Mutating an antibody against a dioxygenase LigA domain protein

The starting design is an antibody Fv, with each of its heavy (HC) and light (LC) chains numbered sequentially. It sits on a largely helical surface of its target, an extradiol ring-cleavage dioxygenase LigAB LigA subunit domain-containing protein from Alteromonadaceae.

Target: MNDLLVKFLIAMDKDEKLKQQYVSDPKGTAEAFGLSDEDVQICAKNDVAAIKNRCEAEGADNLEISHSK

Starting design: VH: QITLKESGPTLVKPTQTLTLTCTFSGFSLSTRGIMLSWIRQPPGKALEWLASIRGSDNKYYNPSLKSRLTVTKDTSKNQVVLTMTNMDPVDTATYYCARINSFRFDYWGQGTLVTVSS VL: DIQMTQSPSSLSTSVGDRVTITCRASQDGVYFVAWYQQKPGKAPKLLIYDNSYLQSGVASRFSGSGSGTDFTFTISSLQPEDVATYFCQQQYMGTVTFGQGTKLEIK

Structure prediction before any mutation:
Amino acid sequence: MNDLLVKFLIAMDKDEKLKQQYVSDPKGTAEAFGLSDEDVQICAKNDVAAIKNRCEAEGADNLEISHSK
Amino acid sequence: QITLKESGPTLVKPTQTLTLTCTFSGFSLSTRGIMLSWIRQPPGKALEWLASIRGSDNKYYNPSLKSRLTVTKDTSKNQVVLTMTNMDPVDTATYYCARINSFRFDYWGQGTLVTVSS
Amino acid sequence: DIQMTQSPSSLSTSVGDRVTITCRASQDGVYFVAWYQQKPGKAPKLLIYDNSYLQSGVASRFSGSGSGTDFTFTISSLQPEDVATYFCQQQYMGTVTFGQGTKLEIK
Repeated sequence: MNDLLVKFLIAMDKDEKLKQQYVSDPKGTAEAFGLSDEDVQICAKNDVAAIKNRCEAEGADNLEISHSK
Repeated sequence: QITLKESGPTLVKPTQTLTLTCTFSGFSLSTRGIMLSWIRQPPGKALEWLASIRGSDNKYYNPSLKSRLTVTKDTSKNQVVLTMTNMDPVDTATYYCARINSFRFDYWGQGTLVTVSS
Repeated sequence: DIQMTQSPSSLSTSVGDRVTITCRASQDGVYFVAWYQQKPGKAPKLLIYDNSYLQSGVASRFSGSGSGTDFTFTISSLQPEDVATYFCQQQYMGTVTFGQGTKLEIK
């Protein structure tokens, strides 16, 4: 899997501590994880459509986008 | 074809600043998931990551060495530059430039041995 | 920082034997582990990424598995050309950590 945004979602799905860090500081957590500025903005804006499209492109349609809702 | 090559001095005196250049070709630092990194390996010892830089200019440093390290890029020349201050004989190592692709190093330069001695 | 502790530090075994090397993470936060082979005087070569995926052009006798804090690298049938040092690698919150390496030799 090459998409870091999707890897970030997978990591948060598996790690409640990381997810809680993200909830409290979405931009800072995404930056620290290693996401590009574009992907950090997707997270910070809670762009559900972009996130869903990225997950579908990687075959990860079933990932929960919990923070974004 | 993806290539990376390290260049710079091979002998440095203690207290001097090391400057190494990685010249790369065959890929863009702007591609999602791509970073360029510096890793060193003292003779016969483990690999130690130093720094990474992304096309968007985000930078990541080894926390134990952060005060000594600066990584920069010149995208017009396909170059990334590492600067490491206050060199000491314990910093003698082979220095590698390597590409991160989504948390893995898929391409490595040949490495350059940097010796720090008076 | 997350430490990656490899076991064993060195291993000597016979051609055709199964080889198992482990990496243990010092804490949670490791999700995507890569494994490398390094021969003397050469740069490392990527073998396994994302815990279990084989890099293109790598022989199928190499495999990886694991999750949580425990990750395993396996050579199903050791070949003479597999004499090398092997190490794991992870990235967490921008920081990259390598295992200390496992030197593999043939008896």

HC Ser102 and Phe103 and LC Phe32 and Asp50 gather around target Lys7. LC Tyr31 lies across target Ala11, Lys14 and Asp15, while LC Met93 rests against target Ala32 and Phe33. HC Arg54 and Tyr60 form hydrogen bonds to the target backbone at Gly34 and Glu31, respectively. All structures here are computed models, and the binding outcomes are predictions drawn from them, not measurements.

1. Does the LC F32N mutant gain or lose affinity compared with the starting design? Result: It is predicted to lose affinity. In CDR-L1, Phe32 lies against target Lys7 and Ile10, whereas the model cannot place asparagine with confidence. A small polar amide is probably a poor substitute for a ring that covers isoleucine and the hydrocarbon stem of lysine. Phenylalanine stays.

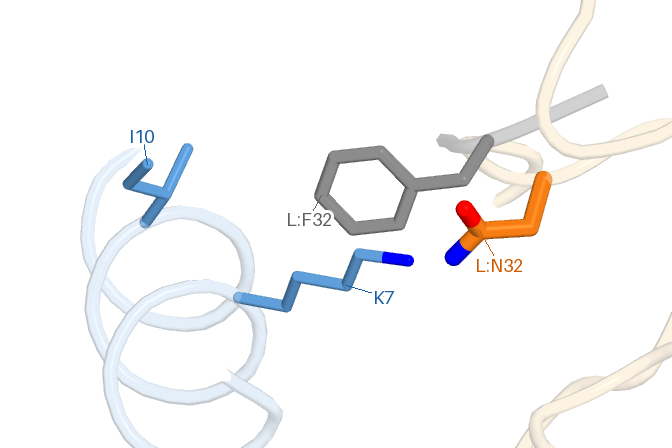
LC F32N beside target Lys7 and Ile10, with the old side chain in gray, the new one in orange and target residues in blue. Here and below, any dashes link polar atoms that lie close in one sampled model; the text follows the consensus of the predictions, so the two can differ.

2. A quick check on HC Y60F: gain, loss or wash? Result: A predicted gain. In CDR-H2, Tyr60 hydrogen-bonds to the backbone of target Glu31. Without the hydroxyl, the ring settles against target Ala32, and elsewhere LC Tyr92 gains a hydrogen bond to target Asp15. Nonpolar contact may be worth more here than a bond that must compete with water. Y60F is carried forward.

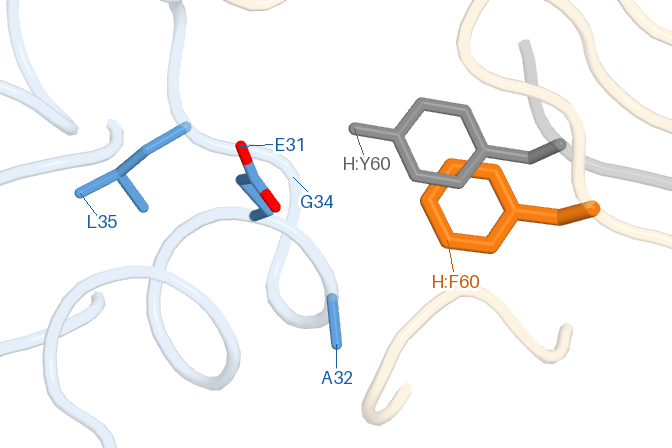
HC Y60F with target Glu31, Ala32, Gly34 and Leu35.

3. Is LC Y31T a good or bad idea for binding? Result: A bad idea, as predicted binding drops. In the best design so far, this CDR-L1 tyrosine spans target Ala11, Lys14 and Asp15 and hydrogen-bonds to the Lys14 backbone. Threonine keeps only the Ala11 contact, apparently being too short to reach the rest. Tyrosine stays.

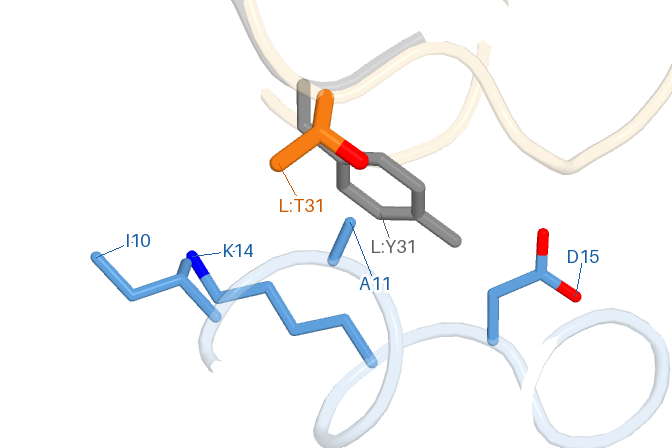
LC Y31T with target Ala11, Lys14 and Asp15.

4. With HC F103L, would you expect a stronger or weaker binder? Result: Much stronger, by prediction. In CDR-H3, Phe103 touches target Leu4, Lys7 and Phe33. Leucine keeps Leu4 and Lys7 but gives up Phe33, while HC Ser56 gains a hydrogen bond to target Asp37. A smaller, branched hydrophobic group may let the loop seat more comfortably, though the contacts alone do not explain so large a gain. F103L is kept.

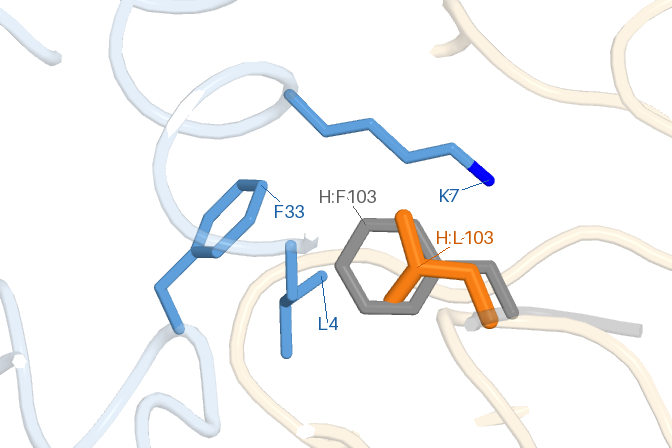
HC F103L with target Leu4, Lys7 and Phe33.

5. What happens to binding in the HC N58R mutant? Result: It is expected to stay put. In CDR-H2, Asn58 hydrogen-bonds to the backbone of target Glu31. Arginine lies against that residue, bonds to the backbone of target Leu35 and forms a salt bridge with target Asp37. However, HC Arg54 loses its own bond to Leu35, so gains and losses may cancel. Asparagine stays.

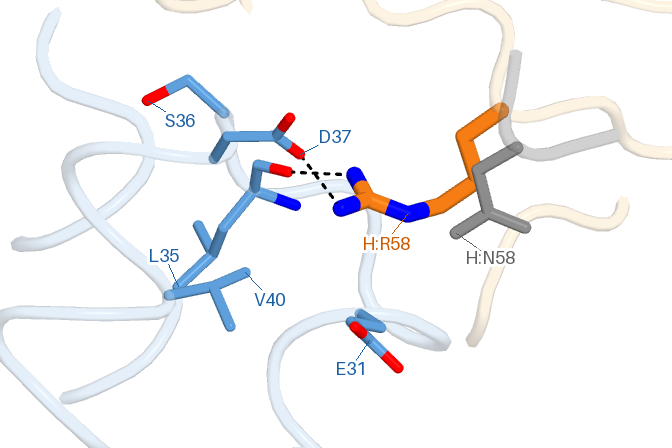
HC N58R with target Glu31, Leu35 and Asp37.

6. Does LC M93F gain or lose affinity against the best design so far? Result: It suffers a large predicted loss. In CDR-L3, Met93 nestles among target Leu18, Thr29, Ala32 and Phe33. Phenylalanine trades Thr29 for target Gln21, and contacts disappear elsewhere: HC Ser56 with target Asp37, HC Phe60 with target Ala32, and LC Tyr31 packing with target Lys14. The rigid ring may shift the binder where flexible methionine adapts. Methionine stays.

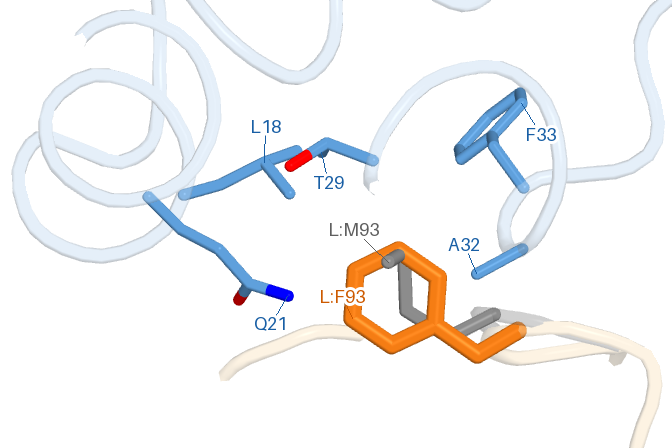
LC M93F with target Leu18, Gln21, Thr29, Ala32 and Phe33.

7. Is HC R54Q a gain, a loss or a wash? Result: A computed gain. This CDR-H2 arginine bonds to the backbone of target Leu35 and forms a salt bridge with target Asp37. Glutamine bonds to the backbones of both Gly34 and Leu35, although the salt bridge goes, as does the bond from HC Ser56 to Asp37. A shorter, neutral amide seems to fit this target loop well enough to outweigh those losses. R54Q joins Y60F and F103L.

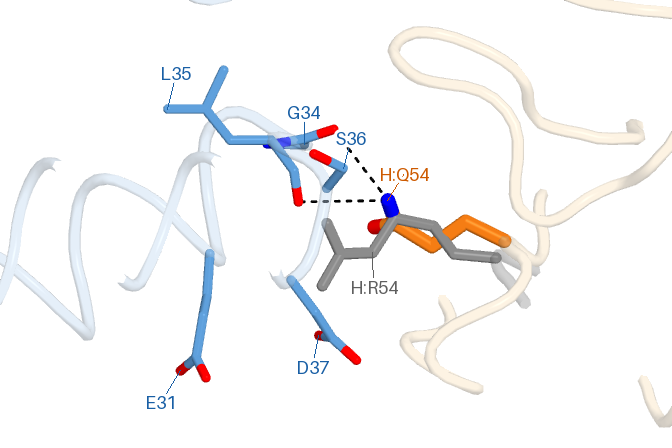
HC R54Q with target Gly34, Leu35 and Asp37.

8. With HC Gln54 now nearby, is HC N58R a good or bad idea? Result: Neither, really; modelled binding holds steady. Asn58 now only grazes target Glu31. Arginine forms salt bridges with target Glu31 and Asp37 and bonds to the Leu35 backbone. The cost of ordering a long side chain and stripping water from the charges may use up the benefit. The mutation is left out.

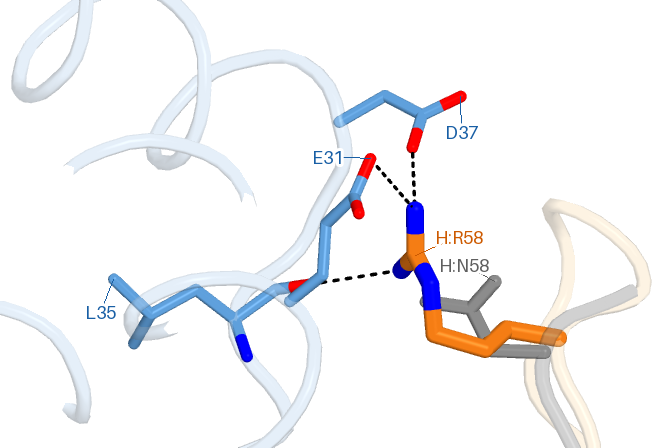
HC N58R with target Glu31, Leu35 and Asp37.

9. Would LC F32W make a stronger or weaker binder? Result: Neither; the prediction is comparable to before. Tryptophan preserves the contacts of phenylalanine with target Lys7 and Ile10 and extends to Ala11. This suggests that covering Lys7 and Ile10 is what matters, and that either ring can do it. Phenylalanine stays.

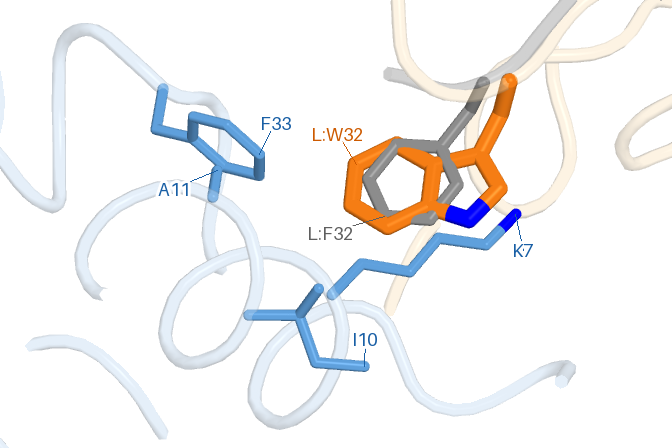
LC F32W with target Lys7, Ile10 and Ala11.

10. What happens to binding with HC R32Q? Result: It is predicted to stay about level. In CDR-H1, Arg32 forms a salt bridge with target Glu38 but also rests against the like-charged target Arg54. Glutamine instead bonds to the backbones of target Asn2 and Leu4, and HC Arg104 gains a bond to the backbone of target Met1. Giving up both an attraction and a repulsion for neutral bonds looks like an even trade. Arginine stays.

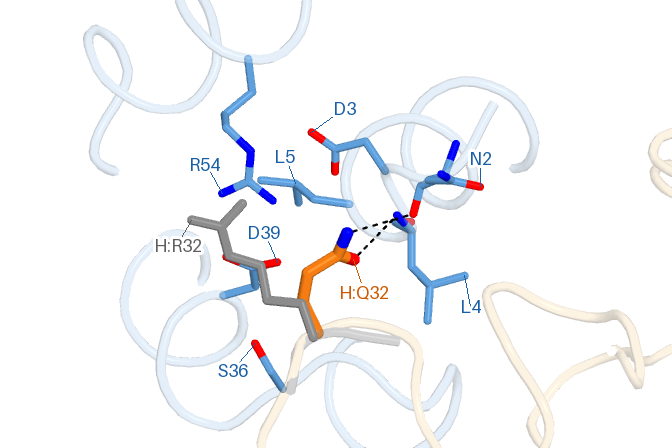
HC R32Q with target Asn2, Leu4 and Arg54.

11. Does the HC F60I mutant gain or lose affinity? Result: It loses affinity in the model. Phe60 sits against target Ala32, which isoleucine hardly reaches. HC Met35 also loses contact with target Gly34, though LC Met93 picks up target Thr29. Being hydrophobic seems insufficient here without the reach and flat face of a ring. Phenylalanine stays.

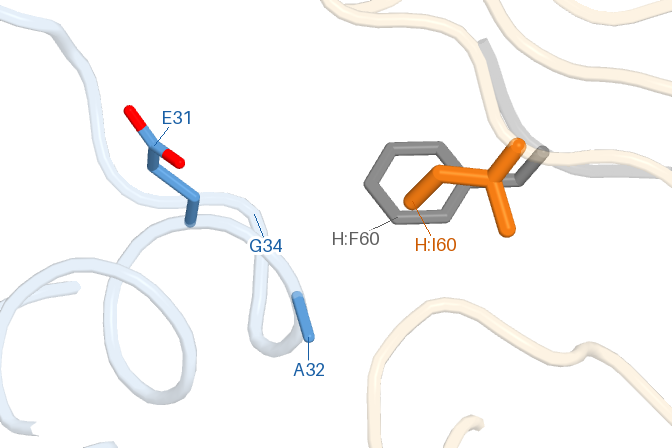
HC F60I with target Glu31, Ala32 and Gly34.

12. A quick check on LC F32E: gain, loss or wash? Result: A predicted loss. Glutamate forms a salt bridge with target Lys7 but lacks the ring's contact with target Ile10. Meanwhile, LC Asp50 loses its own bridge to Lys7, and HC Ser102 no longer packs against target Asn2. The new charge appears merely to replace an existing partner while sacrificing nonpolar cover. It is not kept.

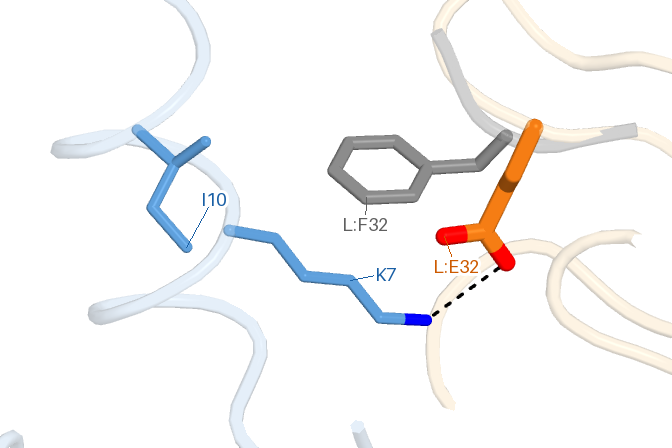
LC F32E with target Lys7 and Ile10.

13. Is HC F60H a good or bad idea for binding? Result: Neither; computed binding holds steady. Histidine rests against target Ala32 as phenylalanine does. Taken with the poorer showings of isoleucine and tyrosine, this suggests a preference for a flat ring without a projecting hydroxyl. Phenylalanine stays.

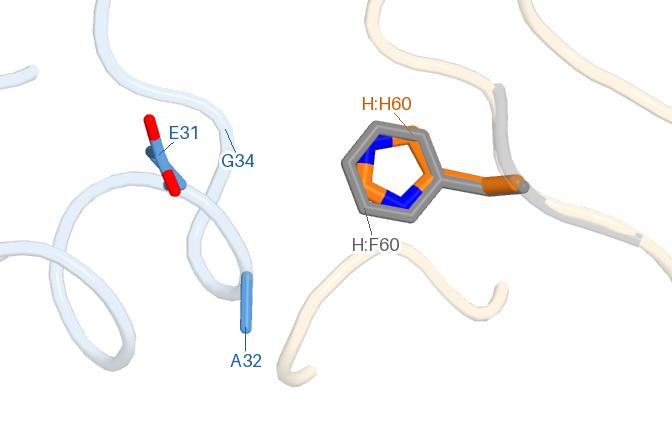
HC F60H with target Glu31, Ala32 and Gly34.

14. If HC N58H is made, is the binder stronger or weaker? Result: Neither; it is predicted to be comparable. Histidine makes fuller contact with target Glu31 than the glancing touch of asparagine. As with arginine, extra contact brings no clear benefit, so this position probably contributes little. Asparagine stays.

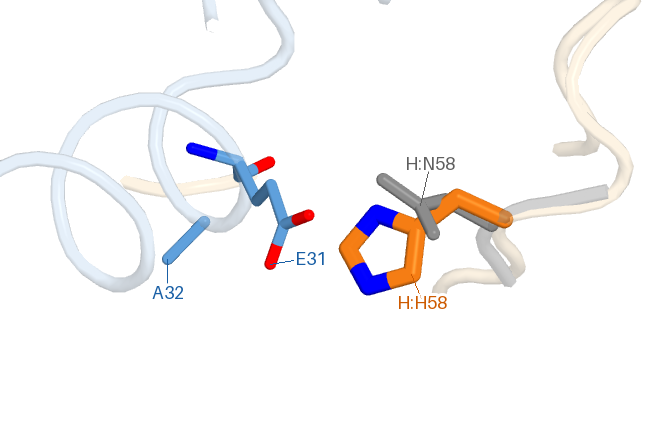
HC N58H with target Glu31 and Ala32.

15. What happens to binding in the HC S102K mutant? Result: It is expected to go down. In CDR-H3, Ser102 hydrogen-bonds to target Lys7 through both backbone and side chain. Lysine keeps the backbone bond and the contacts with target Asn2, but loses the hydroxyl's bond. That loss, perhaps with repulsion from Lys7, seems to outweigh a new contact between HC Leu103 and target Phe33. Serine stays.

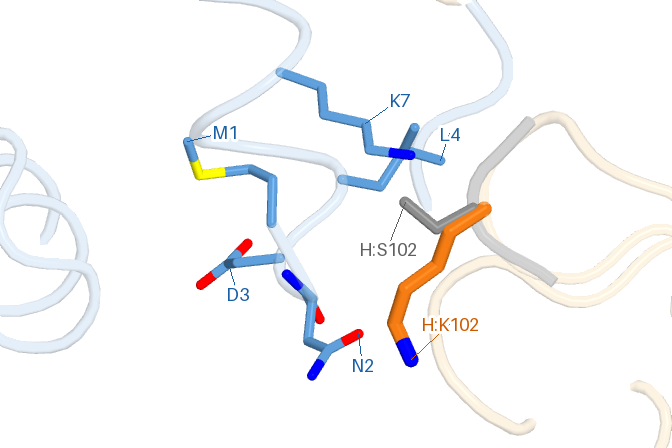
HC S102K with target Met1, Asn2 and Lys7.

16. Does LC G29Y gain or lose affinity? Result: Neither; predicted affinity is conserved. At this CDR-L1 position, glycine and tyrosine alike only brush target Asp15. LC Val30 takes over contacts with target Ala11 and Lys14 from LC Tyr31, which also loses its bond to Asp15. The loop appears to rearrange for no net benefit. Glycine stays.

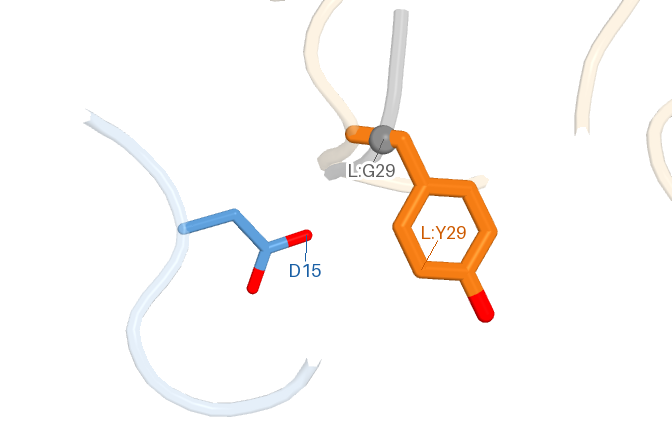
LC G29Y with target Asp15.

17. Is LC M93F a gain, a loss or a wash now that HC R54Q is present? Result: A computed loss. Met93 touches target Leu18, Ala32 and Phe33, and phenylalanine adds Gln21 and Thr29. However, the backbone hydrogen bond between LC Gly94 and target Ala32 breaks. In both backgrounds, the ring seems to fit only at the expense of other contacts. Methionine stays.

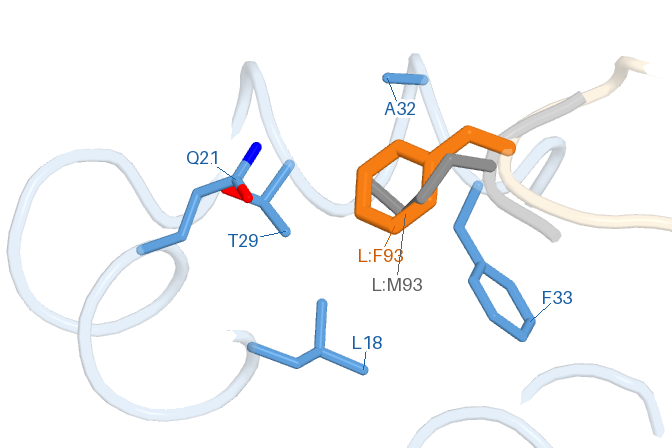
LC M93F with target Leu18, Gln21, Thr29, Ala32 and Phe33.

18. Is LC S52T a good or bad idea for binding? Result: Neither; modelled binding barely moves. Serine and threonine both lack lasting contact with the target at this CDR-L2 position, so the added methyl group presumably has nothing to act on. Serine stays.

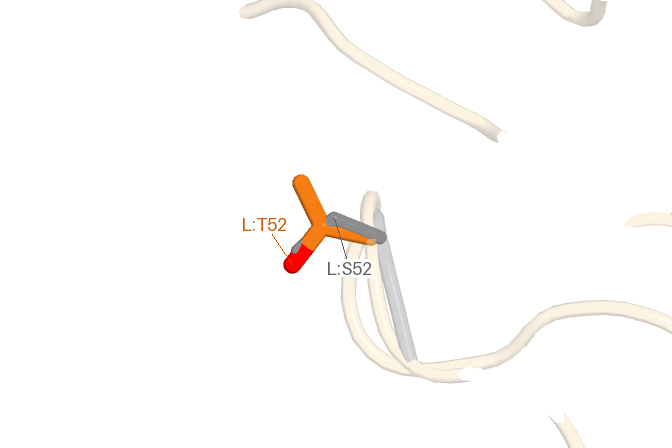
LC S52T, with no target residue near enough to be drawn.

The best design overall carries HC R54Q/Y60F/F103L with an unchanged LC, and is predicted to bind far better than the starting design.

Final design: VH: QITLKESGPTLVKPTQTLTLTCTFSGFSLSTRGIMLSWIRQPPGKALEWLASIQGSDNKFYNPSLKSRLTVTKDTSKNQVVLTMTNMDPVDTATYYCARINSLRFDYWGQGTLVTVSS VL: DIQMTQSPSSLSTSVGDRVTITCRASQDGVYFVAWYQQKPGKAPKLLIYDNSYLQSGVASRFSGSGSGTDFTFTISSLQPEDVATYFCQQQYMGTVTFGQGTKLEIK

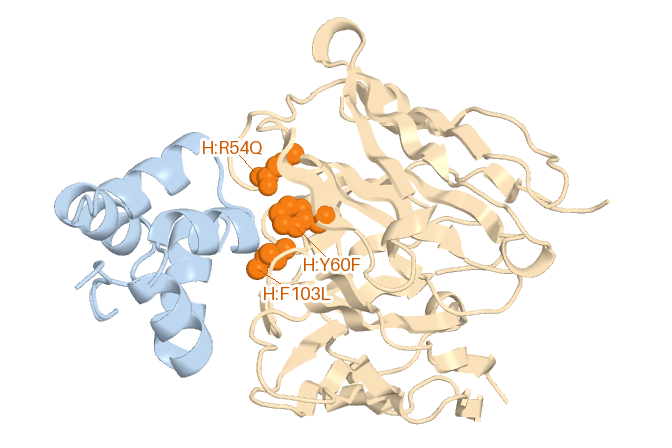
The final complex, with the target in pale blue, the binder in pale orange and the side chains of HC R54Q/Y60F/F103L as orange spheres.

Around target Lys7, the predictions favor nonpolar cover combined with well-placed polar partners. That means leucine over phenylalanine at HC 103, an aromatic ring at LC 32 that also reaches target Ile10, and the small hydroxyl side chain of serine at HC 102, with LC Asp50 supplying the salt bridge. Farther along the target helix, they favor the reach of tyrosine at LC 31.

Around target Ala32 through Leu35, they favor flexible methionine at LC 93, phenylalanine or histidine at HC 60, and glutamine at HC 54 to bond with the target backbone.

The predictions argue against small or acidic replacements for the CDR-L1 rings, lysine at HC 102, phenylalanine at LC 93, and isoleucine or tyrosine at HC 60. Added salt bridges bring no predicted gain in these mutants, so weigh each new contact against what it displaces elsewhere in the interface.